Antibody mutations against a Streptomyces WXG100 protein

The target is a WXG100 family type VII secretion target from Streptomyces.

Target sequence: MADPELQELSKRATQLRSLADHIDGLADSPHKYATTTMKKWAGPHADHTRGELKKWQTKCHDVAEELRKEARECDKTVKEAKKP

Starting antibody Fv, numbered sequentially along each chain: VH: EVQLQESGPSLVKPSQTLSLTCSVTGDSITYSDWSWIRKFPGNKLEYMGYIDYSGSADYHPSLKSRISITRDTSKNQHYLQLSSVTTEDTATYYCANHILDYWGEGTLVTVSA VL: DIVLTQSPATLSVTPGDSVSLSCRASQSVDSWLHWYQQKSHESPRLLIKYANKLQSGIPSRFSGSGSGTDFTLSINSVETEDFGMYFCQQRDDFPDTFGGGTKLEIK

All structures and binding effects here are computed predictions, not experimental findings.

Q: Light-chain Asp92 in CDR-L3 forms salt bridges with target Lys55 and Lys59, and Asp93 rests against Lys55. Is light-chain D92Y/D93Y predicted to bind better or worse than the starting antibody?

A: Far worse, with no reliable modelled pose. Removing negative charge beside these lysines is a plausible cause. The starting antibody remains the parent sequence, the best design so far.

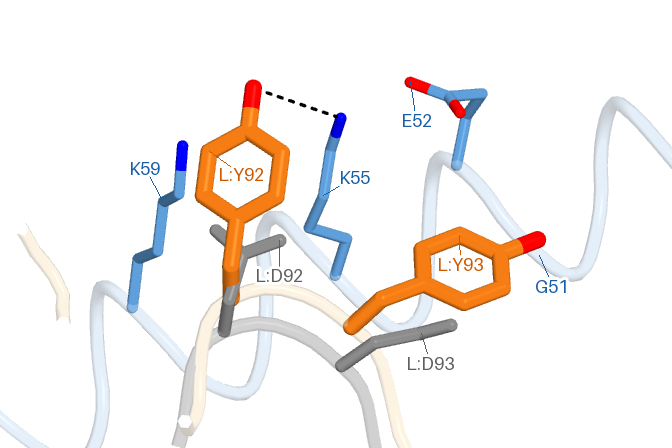
Light-chain D92Y/D93Y near target Lys55 and Lys59, with old side chains gray, new ones orange and target residues blue. Only one of the repeated predictions is pictured each time, with dashes for its possible hydrogen bonds; the text follows the consensus of the predictions, so the two can differ.

Q: Heavy-chain Asp33 in CDR-H1 hydrogen-bonds to target His61 and, through backbone, to the like-charged Glu65. Light-chain Arg91 in CDR-L3 pairs with target Asp62. Does heavy-chain D33Y with light-chain R91N favour or disfavour predicted binding?

A: It strongly disfavours it and is dropped. The model cannot place the antibody with confidence. Losing the arginine's salt bridge may matter, but tyrosine's bulk could too.

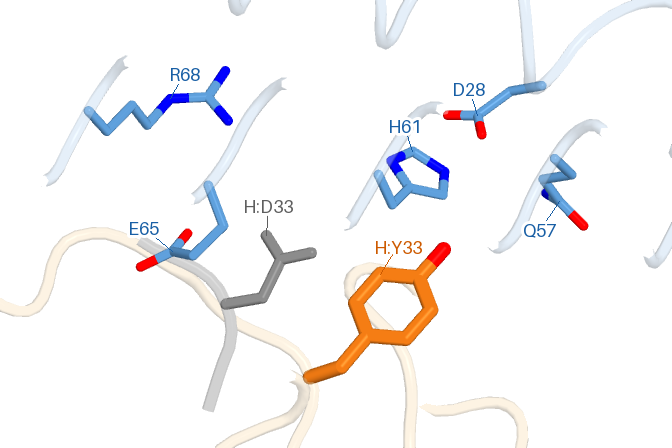
Heavy-chain D33Y near target His61 and Glu65.

Q: Heavy-chain Tyr53 in CDR-H2 lies against target Asp24. Does Y53R strengthen or weaken the modelled complex?

A: It strengthens it. Arg53 forms a salt bridge with target Asp21 and lies along Arg68. The new charge pair apparently outweighs repulsion between the arginines. Y53R joins the parent sequence.

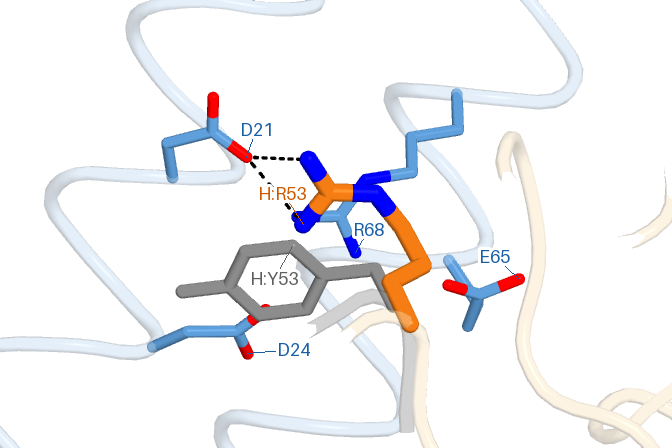
Heavy-chain Y53R among target Asp21, Asp24 and Arg68.

Q: Heavy-chain Asp101 in CDR-H3 pairs with target Lys69, and light-chain Asp92 with Lys55 and Lys59. Is heavy-chain D101Q with light-chain D92Y expected to bind better or worse than the parent sequence?

A: Far worse, and no dependable pose emerges. Both mutations remove an acid facing lysine, which may explain the loss. Neither is kept.

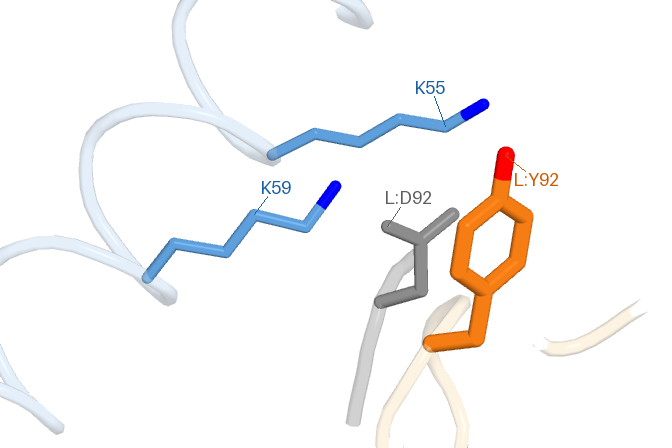
Light-chain D92Y near target Lys55 and Lys59.

Q: Heavy-chain Ile99 in CDR-H3 contacts target Glu65, Glu66 and Lys69, while light-chain Asp93 only grazes Lys55. Does heavy-chain I99F with light-chain D93T favour predicted binding?

A: It disfavours it, so the parent sequence stands. Phe99 meets Asp62 and Glu66, giving up Glu65 and Lys69, and Thr93 still grazes Lys55. The ring may fit less well than isoleucine, though the lost charge at 93 could contribute.

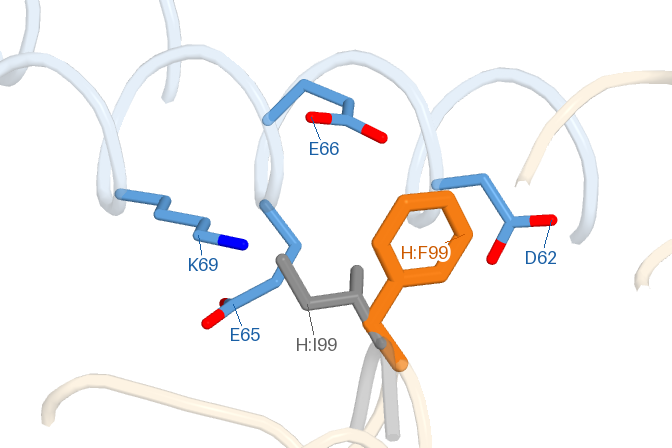
Heavy-chain I99F among target Asp62, Glu65, Glu66 and Lys69.

Q: Light-chain Tyr50 in CDR-L2 sits against target Glu66. Does Y50W strengthen or weaken the modelled complex?

A: It does neither and is not adopted here. Trp50 makes the same contact, suggesting that either ring serves.

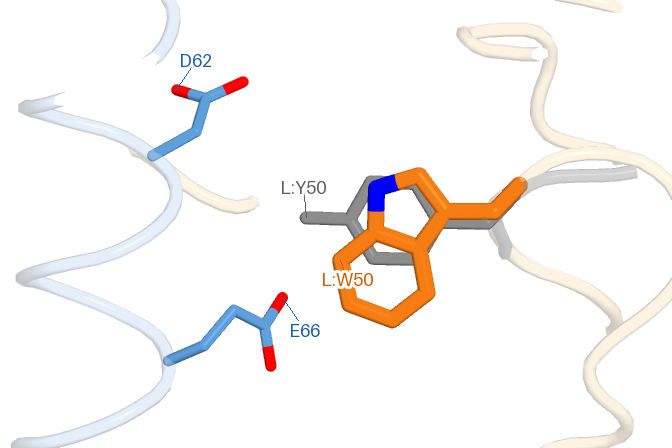
Light-chain Y50W near target Asp62 and Glu66.

Q: Heavy-chain His98 in CDR-H3 hydrogen-bonds to target Asp62 and touches Glu65. Light-chain Phe94 in CDR-L3 leans on target Lys54. Is heavy-chain H98A with light-chain F94W predicted to bind better or worse?

A: About the same, leaving the parent sequence unchanged. Ala98 keeps only the Glu65 contact, and Trp94 still meets Lys54. The hydrogen bond seems dispensable, unless the larger ring compensates.

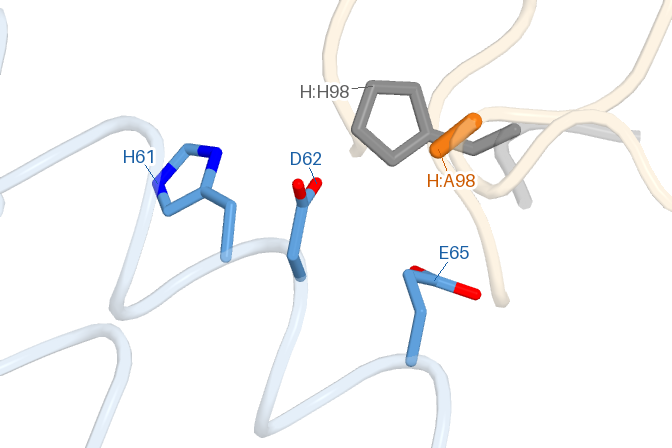
Heavy-chain H98A near target His61, Asp62 and Glu65.

Q: Heavy-chain Arg53 pairs with target Asp21, and light-chain Asp92 with Lys55 and Lys59. How does heavy-chain R53K with light-chain D92Y affect predicted binding?

A: It disfavours binding and is set aside. Lys53 stays beside target Arg68 but misses Asp21 in this model. Tyr92 contacts Lys59, with a backbone hydrogen bond but no charge pairing. Salt bridges lost at either position could be responsible.

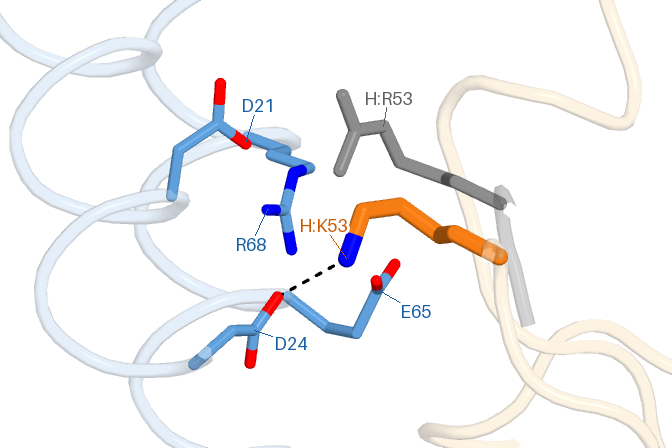
Heavy-chain R53K near target Asp21 and Arg68.

Q: Heavy-chain Ser32 in CDR-H1 hydrogen-bonds to target Arg72 in the parent sequence. Does S32R strengthen or weaken the modelled complex?

A: It weakens it and is discarded. Arg32 gains a salt bridge to target Glu65 but sits close to Arg72, which loses its pairing with heavy-chain Asp27. That disruption probably costs more than the new bridge provides.

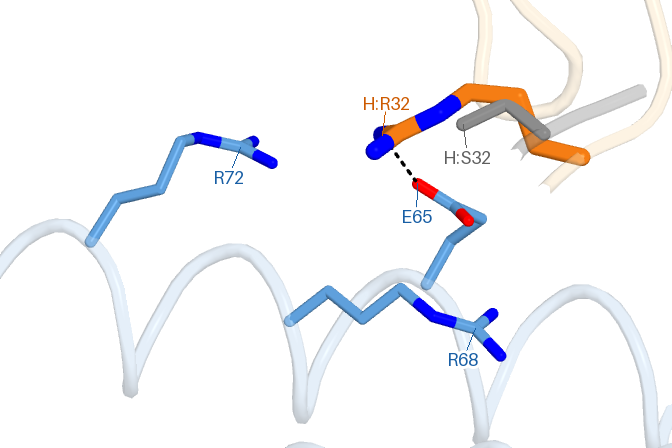
Heavy-chain S32R near target Glu65 and Arg72, with the old binder laid onto the new pose.

Q: Heavy-chain Asp33 sits against target Glu65, acid beside acid, and light-chain Tyr50 touches Glu66. Is heavy-chain D33K with light-chain Y50W expected to bind better or worse?

A: Better, and both enter the parent sequence. Lys33 forms salt bridges with target Asp24 and Glu65 and contacts His61, although Arg68 is close. Trp50 stays on Glu66. Since Y50W alone changed little, the likely source of the gain is lysine turning repulsion into attraction.

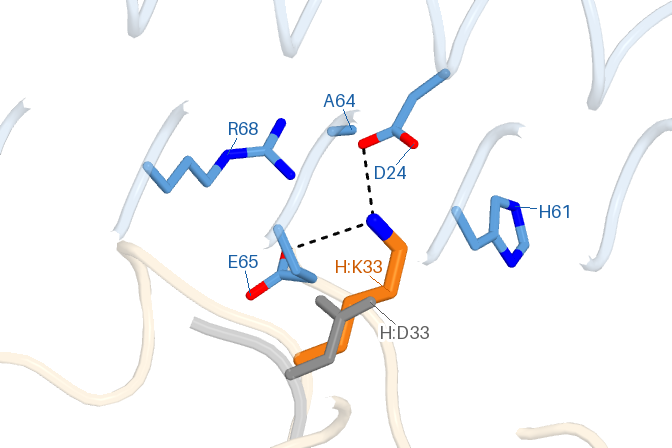
Heavy-chain D33K among target Asp24, His61, Glu65 and Arg68.

Q: Heavy-chain Arg53 pairs with target Asp21, and light-chain Arg91 with Asp62. Does heavy-chain R53N with light-chain R91H favour or disfavour predicted binding?

A: It disfavours it, and both arginines stay. Asn53 merely brushes the target, while His91 touches Thr58 and Asp62 without a salt bridge. These shorter, largely neutral side chains seem poor partners for the acids, though their effects cannot be separated.

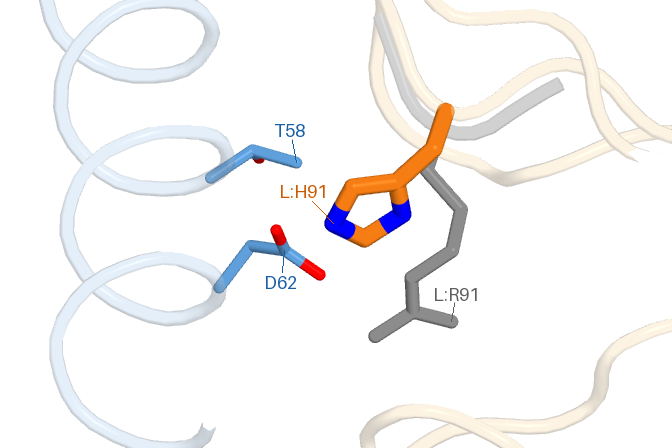
Light-chain R91H near target Thr58 and Asp62.

Q: Heavy-chain Asp101 pairs with target Lys69, and light-chain Asp96 in CDR-L3 has only slight contact with Thr58. Does heavy-chain D101E with light-chain D96G strengthen or weaken the modelled complex?

A: It strengthens it, and both are carried forward. Glu101 keeps the salt bridge and also packs against Lys69, while Gly96 makes no steady contact. Glutamate's reach may help, as may removing an acid near a partly acidic surface, but neither mutation is tested alone.

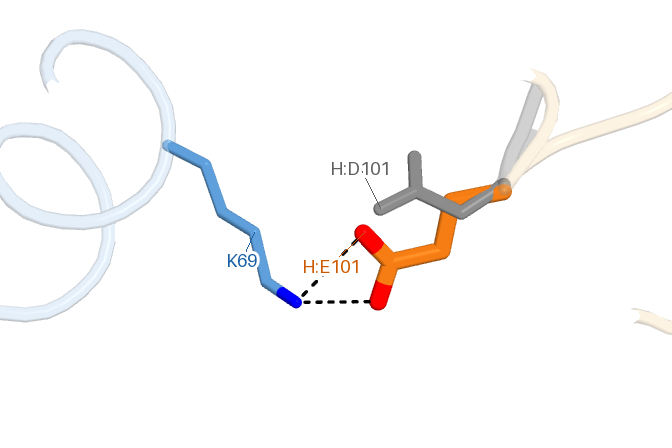
Heavy-chain D101E beside target Lys69.

Q: Heavy-chain Tyr50 in CDR-H2 contacts and hydrogen-bonds to target His61, and light-chain Arg91 pairs with Asp62. Is heavy-chain Y50F with light-chain R91L predicted to bind better or worse?

A: Far worse, with no trustworthy pose, so neither is retained. Phenylalanine lacks the hydroxyl and leucine lacks the charge, and this candidate alone cannot show which loss matters.

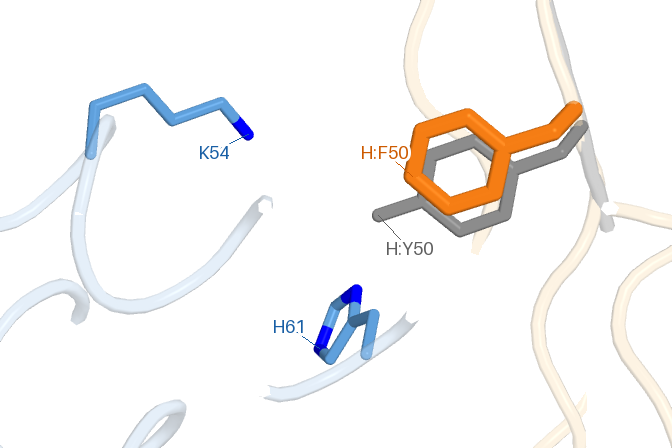
Heavy-chain Y50F near target Lys54 and His61, with the variant laid onto the earlier design's pose.

Q: Heavy-chain Arg53 and Glu101 pair with target Asp21 and Lys69, respectively. Does heavy-chain R53K/E101L favour or disfavour predicted binding?

A: It does neither, and the parent sequence stays. This time Lys53 reaches Asp21, and Leu101 packs against Lys69 without a salt bridge. Lysine can apparently stand in at 53, and packing may suffice at 101.

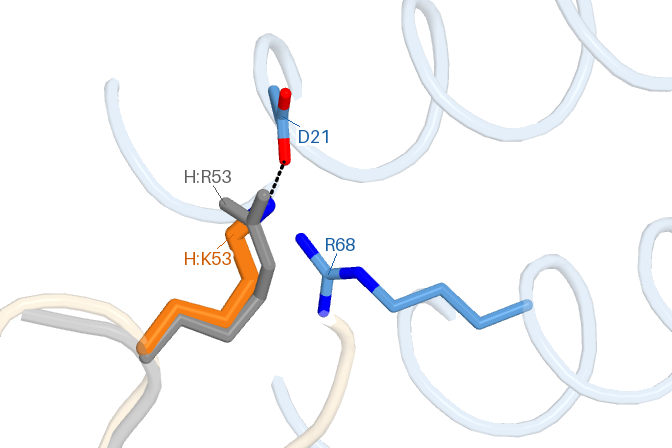
Heavy-chain R53K near target Asp21 and Arg68.

Q: Heavy-chain Tyr50 offers its ring and a hydrogen bond to target His61. Does Y50F alone strengthen or weaken the modelled complex?

A: Neither, and it is not taken up. Phe50 keeps the ring contact, so the hydrogen bond appears optional. This points to light-chain R91L as the main cause of the earlier pair's large loss.

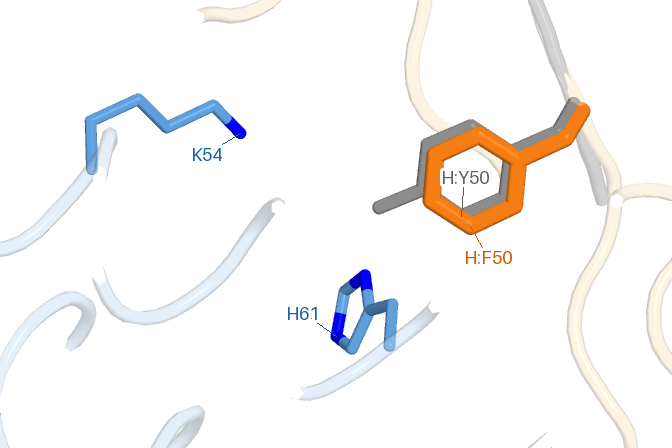
Heavy-chain Y50F near target Lys54 and His61.

Q: Light-chain Phe94 lies against target Lys54. Is F94L expected to bind better or worse than the parent sequence?

A: Worse, so phenylalanine stays. Leu94 touches Lys54 and Thr58, while farther away heavy-chain Glu1 and Asp27 lose their salt bridges to target Lys76 and Arg72, and Glu101 gains one to Arg72. An aromatic face may suit the lysine better, but the contacts do not clearly explain the loss.

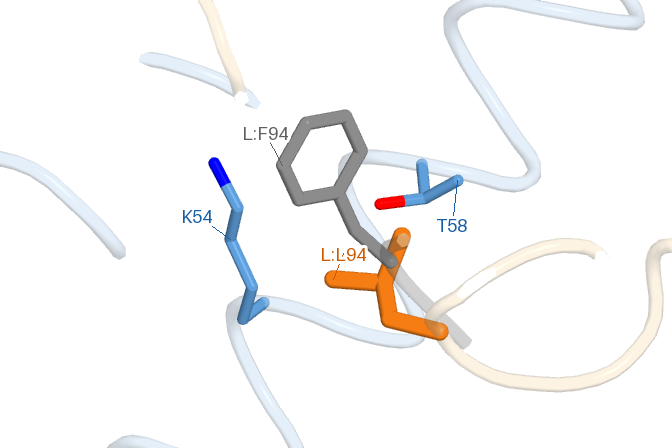
Light-chain F94L near target Lys54 and Thr58.

The best design carries heavy-chain D33K/Y53R/D101E and light-chain Y50W/D96G. It has a confidently modelled interface and is predicted to bind far better than the starting antibody.

Final sequence: VH: EVQLQESGPSLVKPSQTLSLTCSVTGDSITYSKWSWIRKFPGNKLEYMGYIDRSGSADYHPSLKSRISITRDTSKNQHYLQLSSVTTEDTATYYCANHILEYWGEGTLVTVSA VL: DIVLTQSPATLSVTPGDSVSLSCRASQSVDSWLHWYQQKSHESPRLLIKWANKLQSGIPSRFSGSGSGTDFTLSINSVETEDFGMYFCQQRDDFPGTFGGGTKLEIK

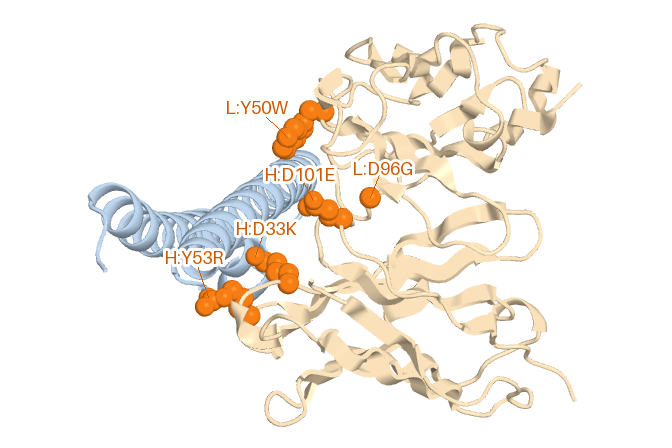
The whole final complex, with the target pale blue, the binder pale orange and side chains that differ from the start as orange spheres.

On this helical target, the predictions favour matching charges locally. They call for long, positive side chains at heavy-chain 33, facing target Asp24 and Glu65, and heavy-chain 53, facing Asp21. They also favour light-chain Arg91 against target Asp62 and light-chain Asp92 against Lys59. Every candidate replacing either fares worse, although each carries another mutation too.

Aromatic rings suit light-chain 94 against target Lys54, light-chain 50 against Glu66 and heavy-chain 50 against His61, with some freedom in the choice of ring. The best design also has heavy-chain Ile99 against target Glu65 and Lys69, and heavy-chain Glu101 against Lys69, where leucine appears tolerable.

The predictions argue against placing arginine at heavy-chain 32 beside target Arg72, swapping light-chain Phe94 for leucine, and stripping the charge from light-chain 91 or 92. A new salt bridge is most promising when it leaves neighbouring pairs intact.